# Side chains at the interface of a minibinder and a ThiS family protein

The starting design is a 65-residue minibinder that lays two helices across the strands and neighbouring loops of a ThiS family protein from Pseudomonadota. All structures and binding changes here are computed, and none is confirmed by measurement.

Target sequence: MIKVVLQGSLKAAAGGRSEFALEATNIRQLLDRLGEADPALLPVLERGVAVSIDGQLYRDAWYQAIPPDSEVFLFGKMAGG

Starting binder sequence: NKYTQEEIREIARTFARIVLKRYRKMGGKMTLEEILREKYEMMEEMFGERTAKEIMRLVLRLLSQ

Structure prediction before any mutation:
Amino acid sequence: MIKVVLQGSLKAAAGGRSEFALEATNIRQLLDRLGEADPALLPVLERGVAVSIDGQLYRDAWYQAIPPDSEVFLFGKMAGG
Amino acid sequence: NKYTQEEIREIARTFARIVLKRYRKMGGKMTLEEILREKYEMMEEMFGERTAKEIMRLVLRLLSQ
């Protein structure tokens, strides 16, 4: 079980909800589970995201493992601007 | 499609936390500035140049405390 904290455009797309608890062992699974939990996030997730795992930032690292009890933040790419 | 000032401050607080956590894990192998420099390019891509610079200014201010 991974707690992920949404920031910026992702938090806004989730209607202000910032915390999700998801069953995931890598970034690909995390994003899949997040989109399943709240489909309103899908357009932002498809635009691009950055993932912070215990202070390390990843982009396009879909198979990067997420250790248990990691602190995970998720940022969406800013649309159009 | 721009973040509010409150959203920018929230993101900056989160990034300051992220940078400090990484800095402590590195055990002196990287400076705070080196960590921020490596992350800035991704911030610019994610948020745009103007917003990324504002976030960076706030992060640096927070880290100076």

On binder helix 1, Thr14, Phe15 and Ile18 gather over an aromatic patch formed by the target's Phe73 and Phe75. Around them, binder Glu10, Arg17 and Lys21 make salt bridges, and binder Arg22 hydrogen-bonds to target Gln56. On helix 2, binder Met42 and Glu45 meet target Arg59, while binder Met46 lies among target Val49, Ala50, Gly76 and Lys77.

Each trial modifies the template, meaning the best design so far.

## Helix 2 and the surface around target Ala50

Trial 1 is M42I, and the predicted binding call against the target is a gain. Binder Met42 touches target Ala50, Leu57 and Arg59, whereas Ile42 keeps only Leu57 and Arg59. The contacts alone do not explain the gain, though a stiffer, branched side chain may lose less freedom on binding. M42I enters the template.

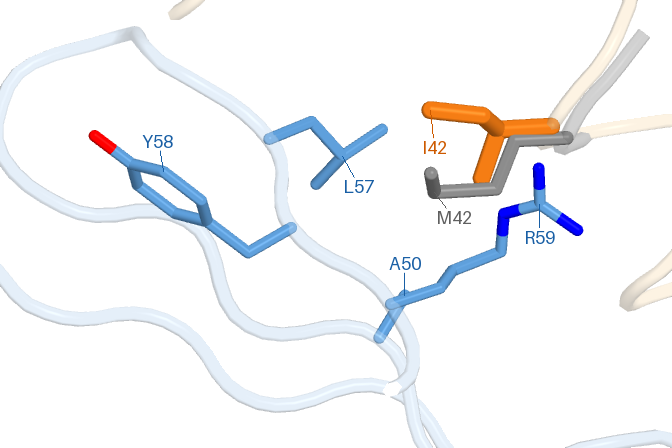
M42I beside target Ala50, Leu57 and Arg59, with the old side chain gray, the new one orange and target residues blue. In every panel, a dashed line is a polar contact in that particular model; a bond that most other predictions lack is treated as absent in the text.

In trial 2, M46Q in the binder is expected to lower affinity for the target. Met46 lies against target Val49, Ala50, Gly76 and Lys77, and of these Gln46 retains only Ala50. The backbone hydrogen bond with target Met78 survives, and the glutamine adds a bond to the backbone of target Phe75. That bond apparently cannot repay the lost nonpolar packing, and Met46 stays.

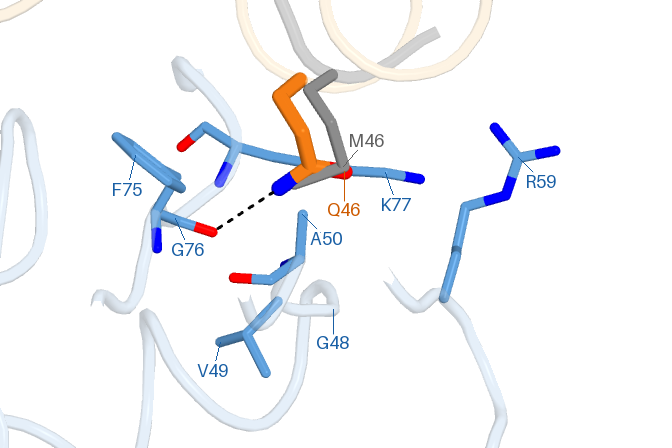
M46Q among target Val49, Ala50, Phe75, Gly76 and Lys77.

Trial 3 combines K25Y and M46K, and this form of the binder is predicted to grip the target far less tightly. Binder Lys25, on helix 1, only grazes target Asp54, while binder Met46 is closely surrounded. The variant cannot be placed reliably, so its contacts are unknown. A charge in the methionine's site is a plausible cause, but the edits are not separated. Neither is kept.

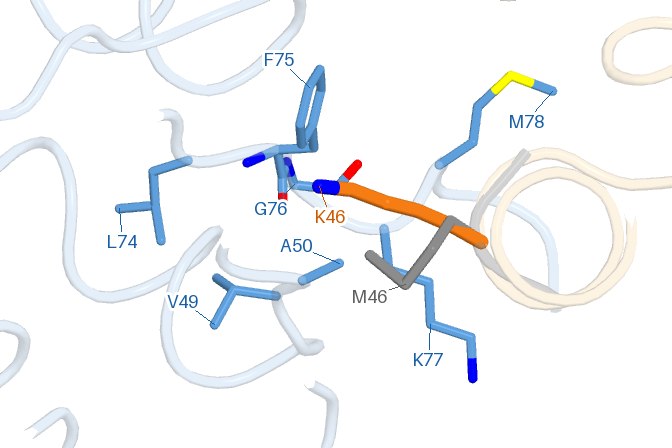
M46K, with the variant laid onto the template's pose, near target Val49, Ala50, Gly76 and Lys77.

## The N-terminal loop

Computed for Y3L in trial 4: tighter binding to the target. Binder Tyr3 rests against target Gly8, Ser9 and Met78. Leu3 gives up Ser9 and keeps the others, and binder Phe47 now reaches target Met78 too. The smaller side chain may let these nonpolar groups settle together. Y3L is carried forward.

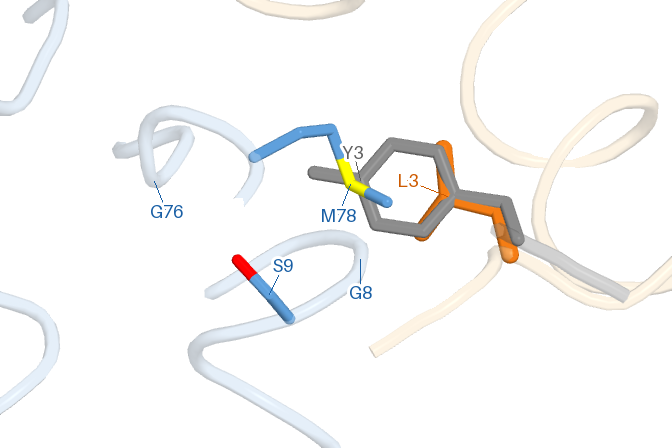
Y3L beside target Gly8, Ser9 and Met78.

## Helix 1 and the aromatic patch

Trial 5 pairs T14A with M43R, and the computed binding call is a large loss. Binder Thr14 hydrogen-bonds to target Gln7 and touches target Phe73 and Phe75, while binder Met43, on helix 2, has no lasting target contact. No dependable pose emerges for the variant. Alanine lacks threonine's hydroxyl and some of its bulk, and arginine might disturb the binder's own packing, so either could contribute. Both are dropped.

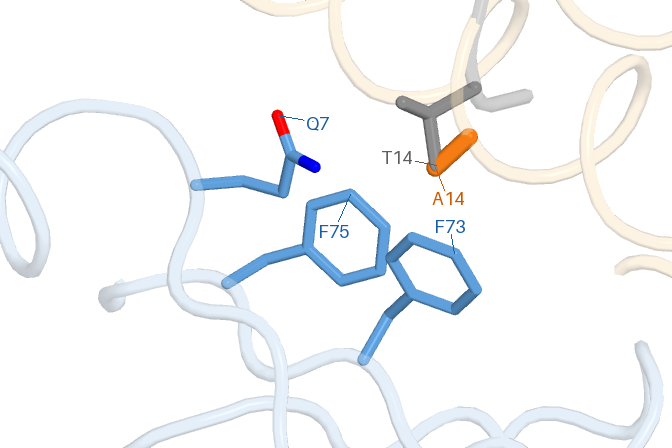
T14A facing target Gln7, Phe73 and Phe75.

In trial 6, T14V is expected to lower affinity for the target. Binder Val14 is about the size of threonine and still touches target Gln7, Phe73 and Phe75, but it has no hydroxyl to bond with Gln7. With the packing preserved, the loss points to that hydrogen bond. The template keeps Thr14.

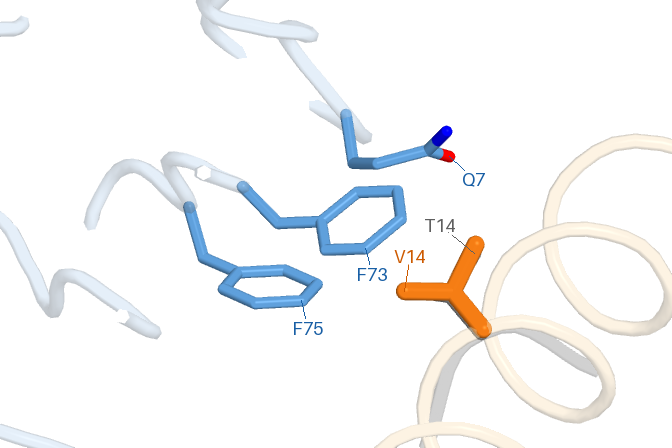
T14V with target Gln7, Phe73 and Phe75.

The I18L form of the binder, trial 7, is modelled as gripping the target far less tightly. Ile18 meets target Ser52, Gly55 and Phe73, and Leu18 loses Ser52. Binder Thr14 also parts from target Phe75, and binder Arg17 no longer nestles against target Glu71. Moving the branch point one carbon outward seems to unsettle this stretch of helix. Ile18 stays.

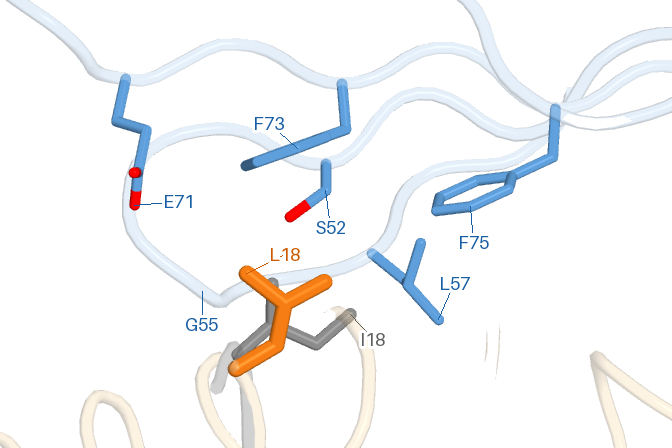
I18L among target Ser52, Gly55, Glu71, Phe73 and Phe75.

Computed for F15H in trial 8: much weaker binding to the target. In the template, binder Phe15 spans target Leu57 and Phe75, whereas His15 holds no stable contact with the target. A smaller, more polar ring is probably a poor partner for these hydrophobic side chains. The edit is set aside.

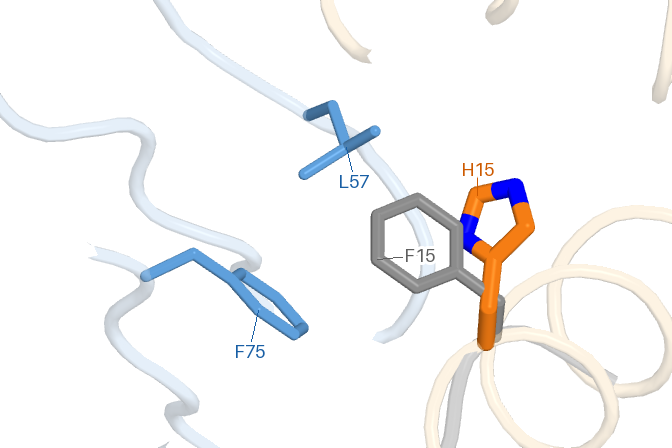
F15H opposite target Leu57 and Phe75.

Trial 9 is I18T, and the predicted call is a loss. Binder Thr18 keeps target Gly55 and Phe73 but misses Ser52. Binder Thr14 again loses target Phe75, and binder Arg17 loses its packing against target Glu71 and Phe73. The shorter side chain likely underfills the site, although the contacts do not explain why it costs less than leucine. The template is unchanged.

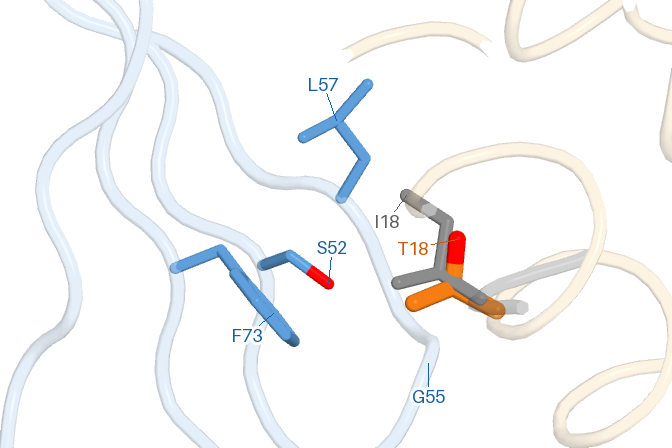
I18T near target Ser52, Gly55, Leu57 and Phe73.

## Around target Leu57 and Phe73

In trial 10, I42Y in the binder is expected to lower affinity. Ile42 sits against target Leu57 and Arg59. Tyr42 stays on Leu57 and hydrogen-bonds to its backbone, but leaves Arg59. As with M46Q, a new bond to the target backbone comes with lost packing, and this site appears to suit a compact aliphatic group better. Ile42 is retained.

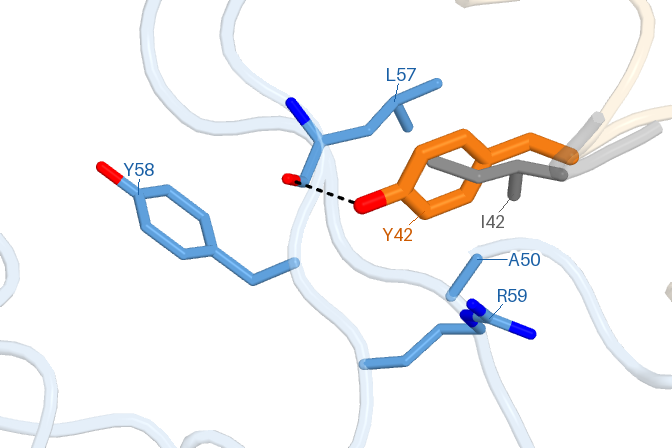
I42Y alongside target Leu57, Tyr58 and Arg59.

The R17H form, trial 11, is predicted to grip the target more tightly. Binder Arg17 lies against target Glu71 and Phe73, forming a salt bridge with the glutamate. His17 touches both and replaces the bridge with a hydrogen bond, while binder Ile18 gains target Leu57. A compact ring may serve the acidic and aromatic neighbours together with less flexibility to lose. R17H joins the template.

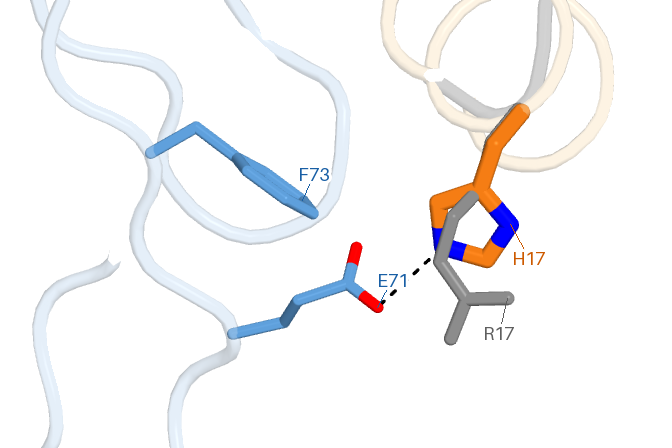
R17H next to target Glu71 and Phe73.

Computed for I18V in trial 12: much weaker binding. In the current template, binder Ile18 touches target Gly55, Leu57 and Phe73, and Val18, one carbon smaller, falls short of Leu57. Taken with leucine and threonine, this suggests that the site needs both isoleucine's reach and its branching, and that hydrophobicity alone is insufficient. Ile18 remains.

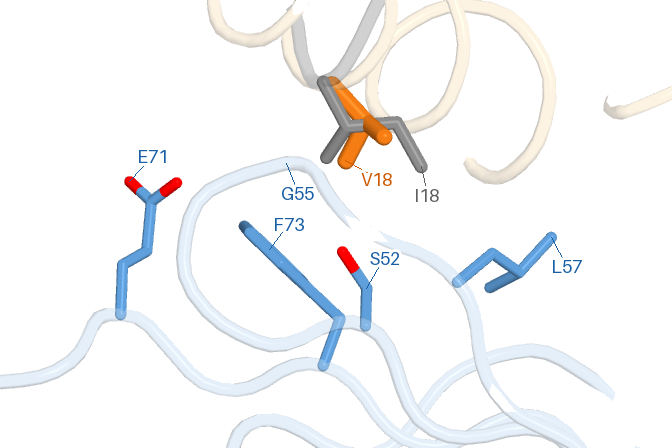
I18V facing target Gly55, Leu57 and Phe73.

## Around target Met78 and Arg59

Trial 13 is F47I, and the modelled binding call is a large loss. Binder Phe47, on helix 2, bridges target Phe75 and Met78, but Ile47 reaches only Met78. Binder Ile18 meanwhile trades target Leu57 for Phe75. The broad ring probably covers target Phe75 in a way this rearrangement cannot replace. Phe47 is kept.

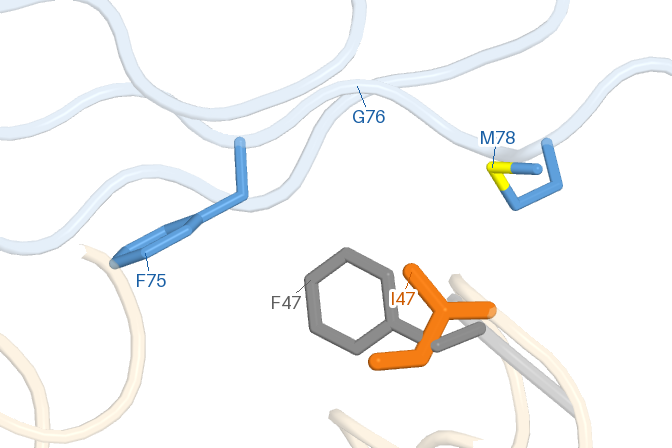
F47I beside target Phe75, Gly76 and Met78.

In trial 14, M46D is expected to lower affinity sharply. Binder Asp46 forms a salt bridge with target Arg59 and keeps target Lys77 and the backbone bond to Met78, but loses the methionine's contacts with target Val49, Ala50 and Gly76. Binder Ile18 shifts from target Leu57 to Phe75, and binder Arg22 leaves target Gly55. Stripping water from a short carboxylate in a largely nonpolar site likely costs more than the bridge returns. Met46 stays.

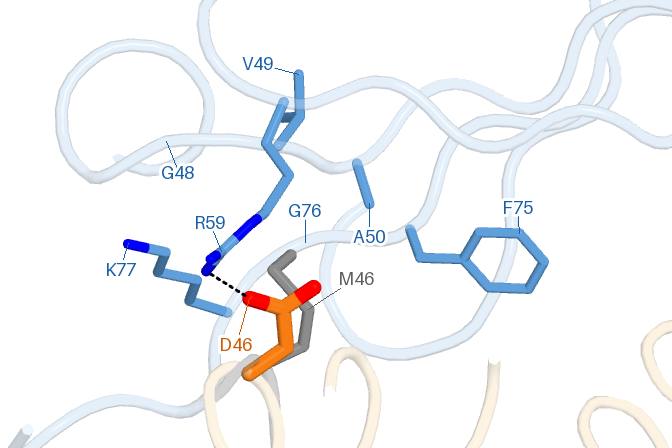
M46D among target Val49, Ala50, Arg59, Gly76 and Lys77.

The E45Q form, trial 15, is predicted to grip the target about as tightly as the template. Binder Glu45 leans on target Arg59 and forms a salt bridge with it. Gln45 makes a hydrogen bond instead, and binder Ile18 loses target Leu57. A neutral polar partner seems sufficient for this arginine, but with no advantage to the edit, Glu45 remains.

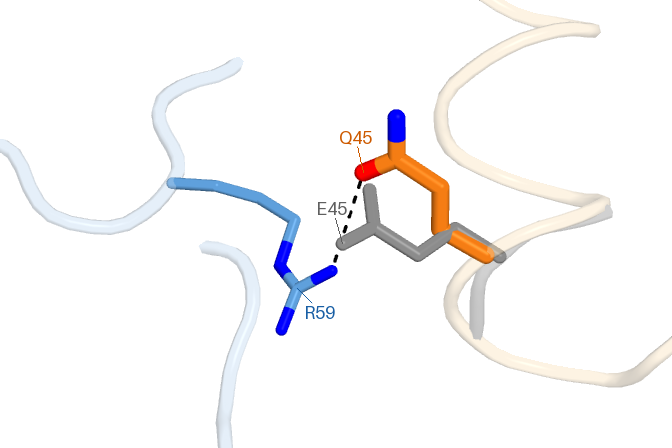
E45Q opposite target Arg59.

Computed for N1V in trial 16: weaker binding to the target. Asn1, at the tip of the binder's N-terminal loop, only brushes target Met78 and Ala79, and Val1 only brushes Met78. Such faint contacts do not explain the result. The edit is not kept.

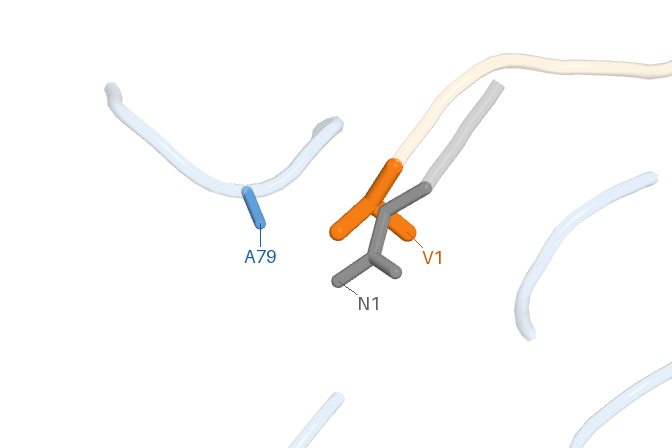
N1V near target Ala79.

Trial 17 is E45R, and the predicted call is a large loss. Binder Arg45 still touches target Arg59, but like charges now sit where the salt bridge was. Binder Ile42 loses that arginine, binder Arg22 loses target Gly55, and binder Ile18 moves from target Leu57 to Phe75, although binder Thr51 gains target Met78. Since neutral glutamine is tolerated, repulsion is a likelier cause than the missing bridge.

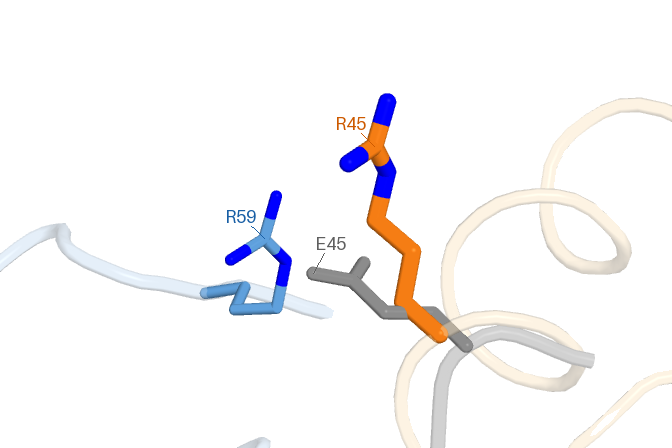
E45R beside target Arg59.

## Helix 1 along target Asp54 to Leu57

In trial 18, F15Q in the binder is expected to lower affinity greatly. The edit removes the ring that lies against target Leu57 and Phe75, and the variant has no trustworthy pose from which to read new contacts. Together with F15H, it suggests that this position needs a large nonpolar surface. Phe15 stays.

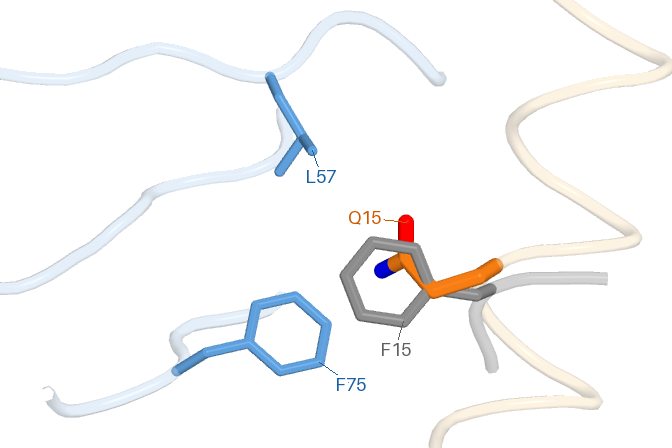
F15Q with target Leu57 and Phe75.

Trial 19 combines R22Q and K25V, and this form is predicted to grip the target more tightly. Like Arg22, binder Gln22 touches target Gly55 and hydrogen-bonds to target Gln56, though it no longer lies against Gln56. Binder Val25 skims target Asp54 as the lysine does, and binder Glu10 gains contact with target Gln7. Shorter, uncharged side chains may sit more easily at this edge, but the contacts give no clear cause and neither edit can be credited alone. Both are carried forward.

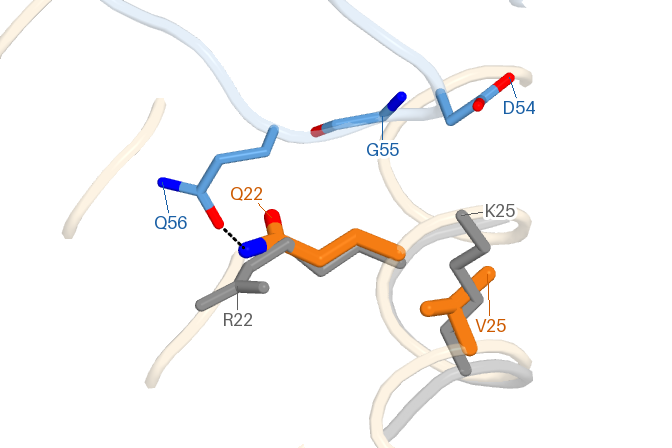
R22Q and K25V near target Asp54, Gly55 and Gln56.

## The whole interface

The best design overall carries Y3L, R17H, R22Q, K25V and M42I. It is predicted to bind far better than the starting design, and its interface is modelled with confidence.

Final binder sequence: NKLTQEEIREIARTFAHIVLKQYRVMGGKMTLEEILREKYEIMEEMFGERTAKEIMRLVLRLLSQ

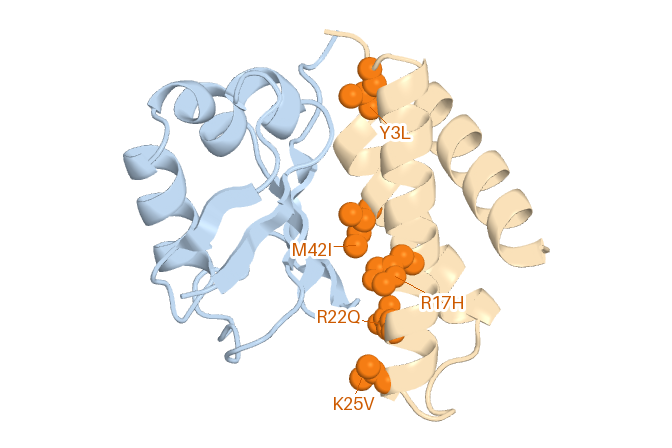
The final complex, with the target pale blue, the binder pale orange and side chains that differ from the start as orange spheres.

The predictions favor a closely fitted nonpolar core over target Leu57, Phe73, Phe75 and Met78. On the binder, that means phenylalanine rings at 15 and 47, isoleucine's particular shape at 18, and a long nonpolar methionine at 46 reaching target Val49 and Ala50. Compact aliphatic side chains do best among those tried at binder positions 3 and 42.

Around that core, the predictions favor a hydroxyl at binder position 14 for target Gln7, histidine at 17 for target Glu71 and Phe73, and glutamate or glutamine at 45 for target Arg59. Binder Gln22 and Val25 are favored as a pair. Binder Glu10, Lys21 and Lys39 make polar contacts in both the starting and final designs, but their importance is untested.

The changes to avoid, by these predictions, are polar or charged side chains at binder positions 15 and 46, a positive charge at 45, a shorter or differently branched residue at 18, and loss of the ring at 47. Giving up packing at 42 or 46 for a new hydrogen bond or salt bridge also weakens predicted binding.